# A nanobody against the NrdR ATP-cone domain

The starting design is a nanobody that rests all three CDR loops on the ATP-cone domain of NrdR, a transcriptional repressor from Burkholderia mallei.

Target: PAVVKKDGSRTEFDRRKIVASMQLALRKRPVAADAIDAAVARIEYQLLASGEREVRSEKLGELVMNELRQLDTIAYVRFASVYRRFEDVSE

Starting nanobody: QLQLVESGGGLVQAGGSMRLSCAASGSIGFLWYGWHRQAPGKQRELVAAISDGVTYQDDSVKGRFTISRDNTKNTVYLQMNSLKVEDTAVYYCARSRDFFMLEVDYWGQGTQVTVSS

The predicted pose of the binder on its target:
Amino acid sequence: PAVVKKDGSRTEFDRRKIVASMQLALRKRPVAADAIDAAVARIEYQLLASGEREVRSEKLGELVMNELRQLDTIAYVRFASVYRRFEDVSE
Amino acid sequence: QLQLVESGGGLVQAGGSMRLSCAASGSIGFLWYGWHRQAPGKQRELVAAISDGVTYQDDSVKGRFTISRDNTKNTVYLQMNSLKVEDTAVYYCARSRDFFMLEVDYWGQGTQVTVSS
Repeated sequence: PAVVKKDGSRTEFDRRKIVASMQLALRKRPVAADAIDAAVARIEYQLLASGEREVRSEKLGELVMNELRQLDTIAYVRFASVYRRFEDVSE
Repeated sequence: QLQLVESGGGLVQAGGSMRLSCAASGSIGFLWYGWHRQAPGKQRELVAAISDGVTYQDDSVKGRFTISRDNTKNTVYLQMNSLKVEDTAVYYCARSRDFFMLEVDYWGQGTQVTVSS
């Protein structure tokens, strides 16, 4: 499906971008690559099962956060803090 | 305030190489830095992105372009090899809080890359 950004623009869904985002969040965590691939497959299935031709970027972020929460709490916190658009002045 | 300063563009013959640089004035952290390009009459498209050792390259440039960064200089590089006329575009450095590049926080001014046959 197409991913609709907050500015209204659209891009095609690309699972590799989601895999990379999860890999970053799970960096140095004890989670195997096949667990990441399985999580992405579940996200893809949910998108296809909805039958919708579009998905909002916010919804996609929620799906990623849900999968990360099941995989590793620390990765979930890392992703959620960045994804929620914190203005981080301490980085 | 974050600033992105691009350099390295220019004219190159097909088959040649070129390296683009993007110097960031702030901490890189867990943020994504990437290169987008825009050819005449086309939409701006993501070419490559990097965050903390995790990289992405679009299929059209995979094997030819390599994104890297130097943490000591807060600089992101795009090494472009085996350049094709189709790679001609304005290349923009960008920062995003997510790899989807769905929300670009900062854009550079762009640098022209022209590949001649």

Numbering is sequential along each chain, not by an antibody scheme. CDR2 and W32 of CDR1 lie along the target helix bearing R16, A20 and L24, and binder D52 forms a salt bridge with target R27. CDR3 reaches from that helix across to target V3, K5 and K6.

All structures and binding changes here come from computer predictions, not from experiments. Each round mutates the parent, meaning the best design so far.

## CDR2 and CDR1 along the helices

Q: Binder Y56 hydrogen-bonds to target D14 and lies against R16 and K17. I'm tempted to drop Y56->D from the panel. Would that mean missing a better binder?

A: No, drop it; predicted binding declines, and the parent stays. The variant cannot be placed reliably, but a short aspartate probably loses the ring's packing and may repel target D14.

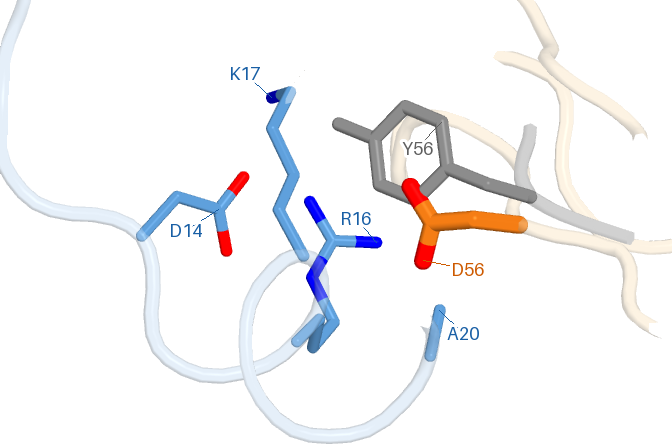
Y56->D beside target D14, R16, K17 and A20, with the old side chain gray, the new one orange and target residues blue. Throughout, dashed lines are the polar contacts of just the one model drawn; some don't hold up in repeat predictions, and the text doesn't count them.

Q: Binder L31 has no consistent contact with the target. Would L31->V hurt the binder's grip?

A: No, binding is predicted to hold steady, and the parent stays. Valine finds no partner either. Binder I28 gains target F86 while CDR3 loses some packing, shifts that may offset each other.

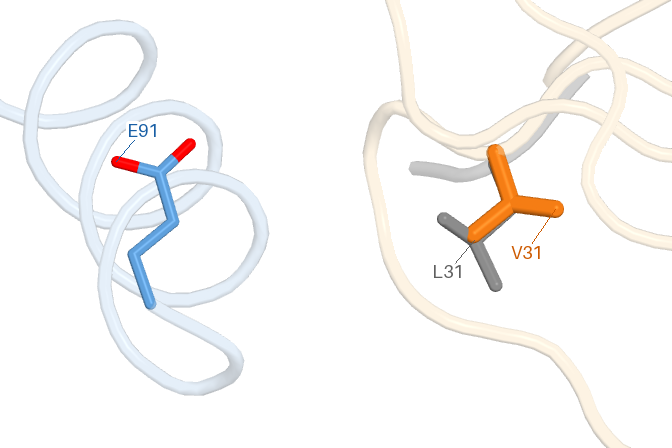
L31->V with target E91.

Q: Binder F30 rests on target R78 and V82. Might you tell me whether F30->I makes a weaker binder?

A: Not weaker, just about equivalent in the prediction, so the parent is kept. The variant's pose is uncertain, but the result suggests that the aromatic ring is dispensable.

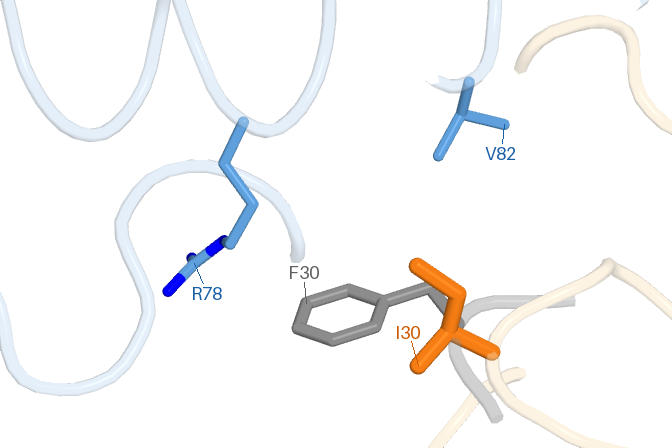
F30->I near target R78 and V82.

## CDR3 and the surrounding rim

Q: Binder F99 touches target S21. Does binding survive F99->Y intact?

A: Yes, and predicted binding improves greatly, so Y99 joins the parent. It makes a hydrogen bond involving backbone with target S21 and nestles among S21, L24, A25, F79 and V82. The added hydroxyl may help settle the ring between the two target helices, on a largely nonpolar surface.

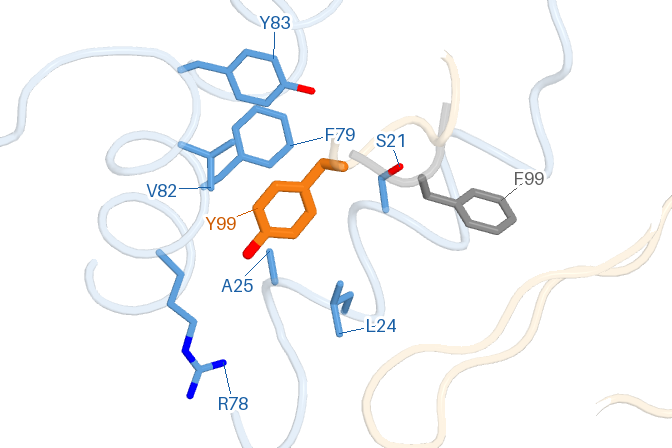
F99->Y among target S21, L24, A25, F79 and V82.

Q: Binder E103 hydrogen-bonds to the backbone of target K6. Would skipping E103->D mean missing a better binder?

A: No, skip it; computed binding declines. D103 touches target F86, and the bond to K6 is gone. Aspartate keeps the charge but is one carbon shorter, so reach probably matters here.

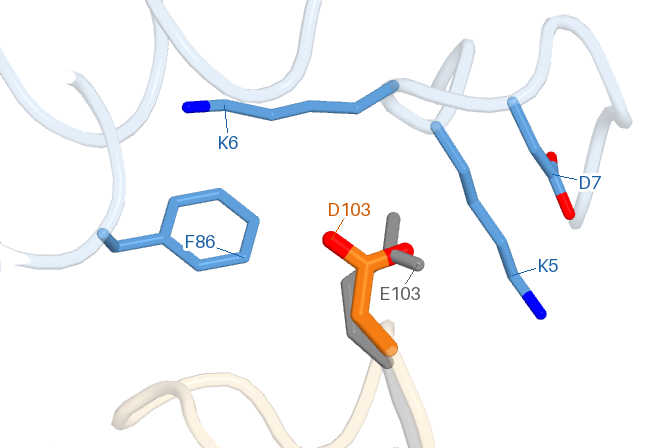
E103->D with target K5, K6, D7 and F86.

Q: Binder G29, in CDR1, makes no lasting target contact. Would G29->D loosen the grip?

A: No, modelled binding stays about level, and the parent is unchanged. The aspartate also stays clear of the target. Binder Y99 and E103 lose their hydrogen bonds while D98 gains target F86, so the contacts do not readily explain the even result.

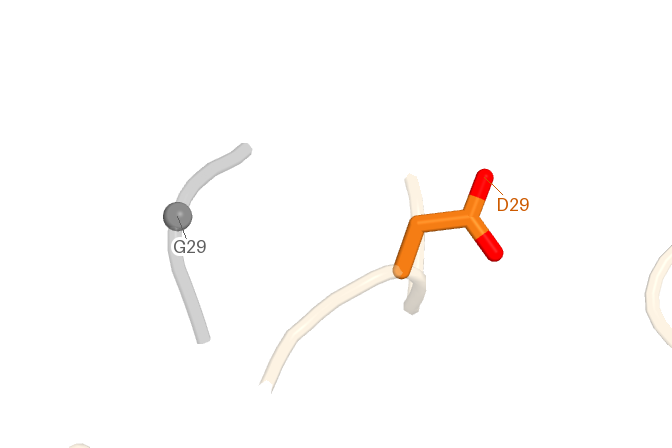
G29->D, with the old binder laid onto the new pose and no target residue close enough to draw.

Q: Binder D98 has no regular partner on the target. I was wondering, does D98->I make a weaker binder?

A: Yes, a far weaker one by prediction, and it is discarded. I98 meets target F79, V82, Y83 and F86, but the nanobody shifts and binder D58 loses its salt bridge to target R16. The new hydrophobic contacts may pull the binder into a poorer overall fit.

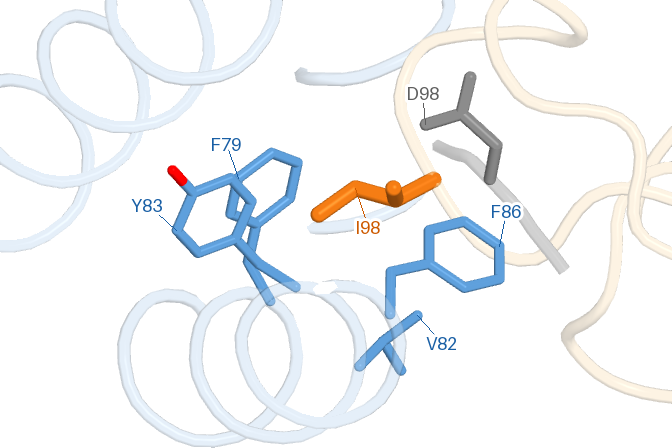
D98->I with target F79, V82, Y83 and F86.

Q: Binder V54, in CDR2, leans on target Q23 and L24. Does binding survive V54->L?

A: Yes, it is predicted to remain about the same, and the parent keeps valine. Leucine touches the same residues, so its extra carbon seems to add little.

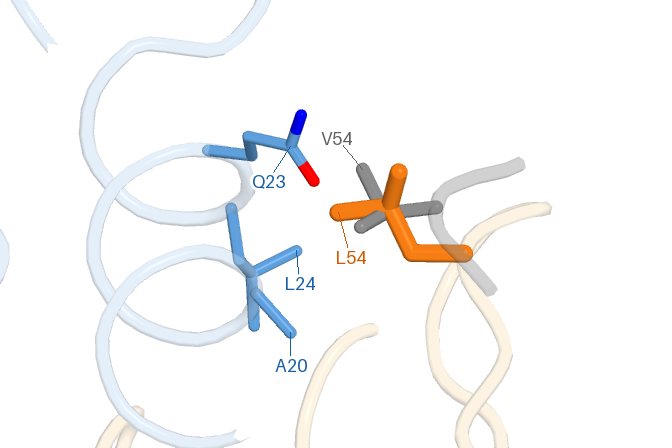
V54->L beside target A20, Q23 and L24.

Q: Binder D98 still lacks a stable contact in the parent. If I leave out D98->F, do I miss a better binder?

A: No, leave it out; predicted binding falls sharply. F98 reaches target Y83, the pose moves again, and binder Y99 loses its hydrogen bond to target S21. Both hydrophobic replacements displace the binder, which suggests that the small, charged aspartate helps keep the loop seated.

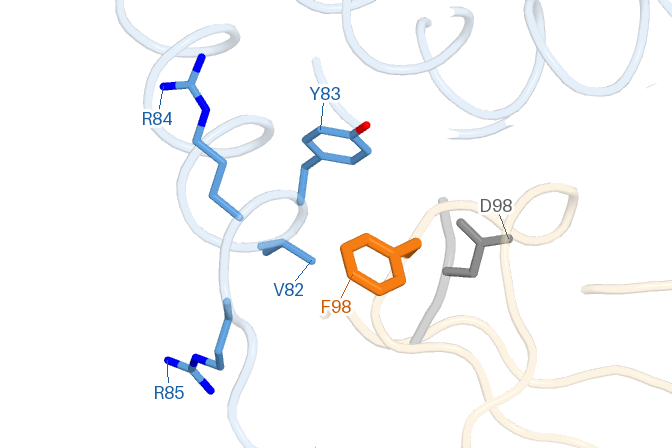
D98->F with target V82, Y83, R84 and R85.

## The target's strands and the surface around L24

Q: Binder S51 touches target L24, and binder L102 touches target K5. Would S51->A together with L102->W hurt the grip?

A: No, the pair is predicted to improve it greatly, and both mutations enter the parent. A51 still touches target L24. W102 spreads over target V3, K5, T11, K17, I18 and L60 and hydrogen-bonds to S57. Binder D98 also gains a salt bridge to target K6.

Tryptophan plausibly fills the space between strands and helices while offering its ring NH as a donor, and alanine suits a leucine neighbour. Neither mutation is tested alone, so the credit cannot be divided.

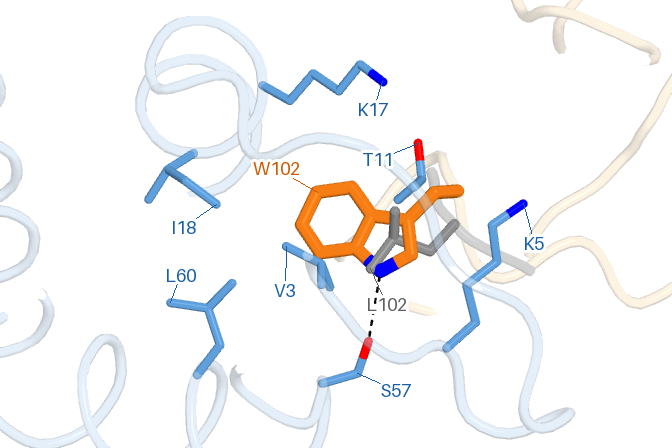
L102->W among target V3, K5, T11, K17, I18, S57 and L60.

Q: Binder F30 now only grazes target L24. Could you tell me whether F30->G makes a weaker binder?

A: Not weaker; stronger, in fact, according to the prediction, and G30 is carried forward. Glycine has no persistent contact, but neighbouring binder L31 now settles on target L24. Removing a little-used ring may give CDR1 the room or flexibility to do this.

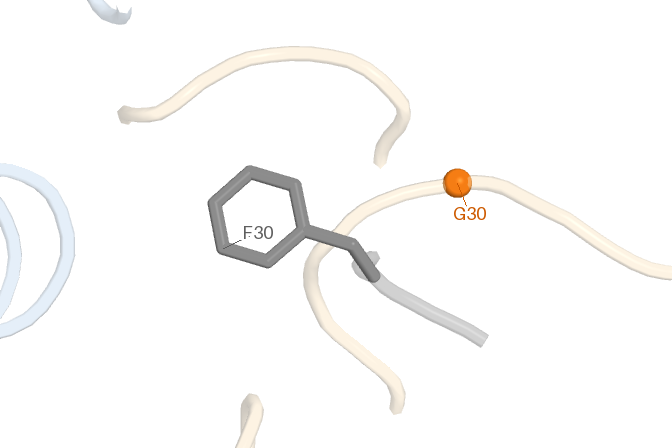
F30->G, with the old binder overlaid on the new pose and no target residue near enough to show.

Q: Binder A51 sits against target L24, and binder M101 against target K17. Does binding survive A51->M plus M101->E intact?

A: No, computed binding weakens greatly, and the parent stands. No dependable pose emerges, so contacts cannot explain the loss, and this round alone cannot assign it to either mutation.

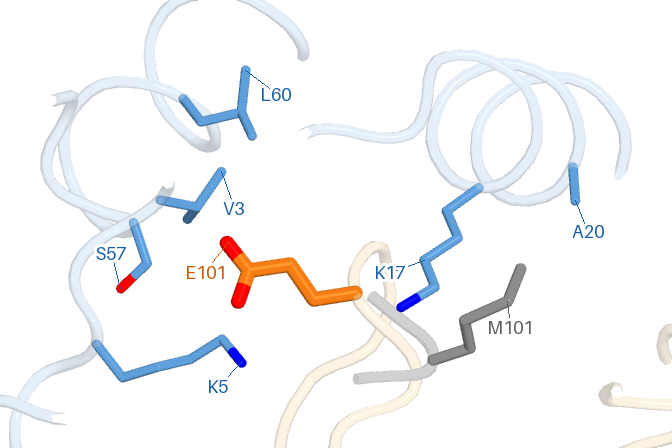
M101->E with target V3, K5, K17, A20, S57 and L60.

Q: The parent's A51 contacts target L24. I'm tempted to drop the single mutation A51->M. Would I miss a better binder?

A: No, drop it; predicted binding declines. Methionine still touches L24, but binder D52 and V54 lose their packing against target R27 and Q23, respectively. The longer side chain may prop CDR2 away from the helix. The loss is smaller than with the pair, suggesting that M101->E adds harm, at least alongside M51.

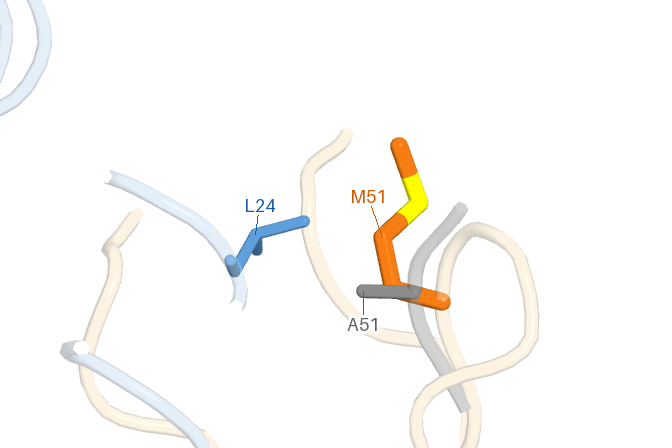
A51->M beside target L24.

## CDR3 between the helices

Q: Binder F100 lies among target S21, L60, G61, V64 and F79. Would F100->L hurt the grip?

A: Yes, it is expected to weaken binding, so F100 stays. Of those partners, leucine keeps only F79. It is hydrophobic too, but apparently lacks the ring's reach across this pocket.

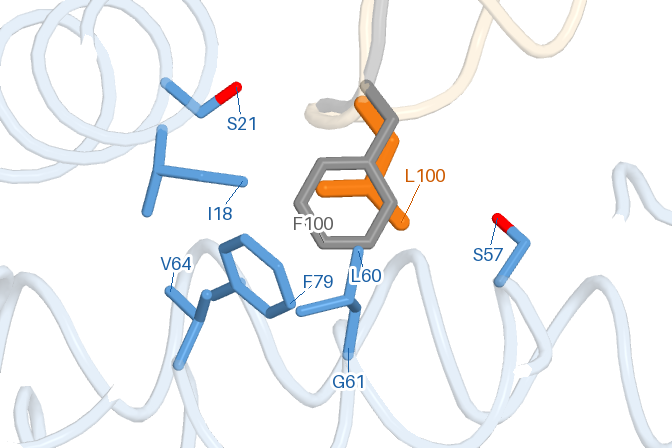
F100->L among target S21, L60, G61, V64 and F79.

Q: Binder Y99 hydrogen-bonds with target S21 and fits against L24, A25, R78, F79 and V82. I was wondering whether Y99->V makes a weaker binder?

A: Yes, a far weaker one in the prediction, so Y99 stays. Valine retains a backbone hydrogen bond with target S21 and touches F79, V82 and Y83, but loses L24, A25 and R78. A short, branched side chain probably cannot span the two helices.

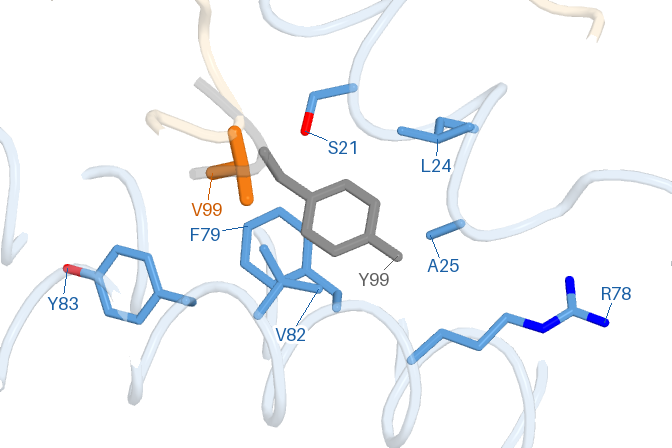
Y99->V with target S21, L24, A25, R78, F79, V82 and Y83.

## The whole interface

The best design carries F30->G, S51->A, F99->Y and L102->W. It is predicted to bind far better than the start, with a confidently modelled interface.

Final nanobody: QLQLVESGGGLVQAGGSMRLSCAASGSIGGLWYGWHRQAPGKQRELVAAIADGVTYQDDSVKGRFTISRDNTKNTVYLQMNSLKVEDTAVYYCARSRDYFMWEVDYWGQGTQVTVSS

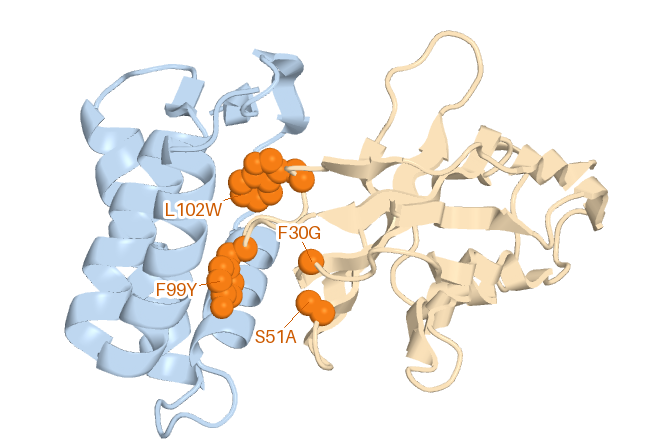
The final complex, with the target pale blue, the binder pale orange and side chains that differ from the start as orange spheres.

The predictions favor large aromatic side chains in CDR3. Tyrosine at binder 99 spans the helices bearing target L24 and F79, and phenylalanine at 100 reaches target L60 and V64. Tryptophan at 102, tested only together with A51, covers target V3, K5 and I18. Flanking acidic residues suit target K6: binder D98 pairs with its charge, and E103 is long enough to reach its backbone.

Along the helix bearing target L24, the predictions favor a small residue at binder 51 and tyrosine over aspartate at 56, while 54 accepts valine or leucine. Binder W32 and D52 also make contact but are never varied. Position 30 needs no bulk, and glycine is favored there with the final CDR3.

The changes to avoid, on these predictions, are hydrophobic residues at binder 98, smaller side chains at 99, 100 or 103, methionine at 51 and, less certainly, glutamate at 101.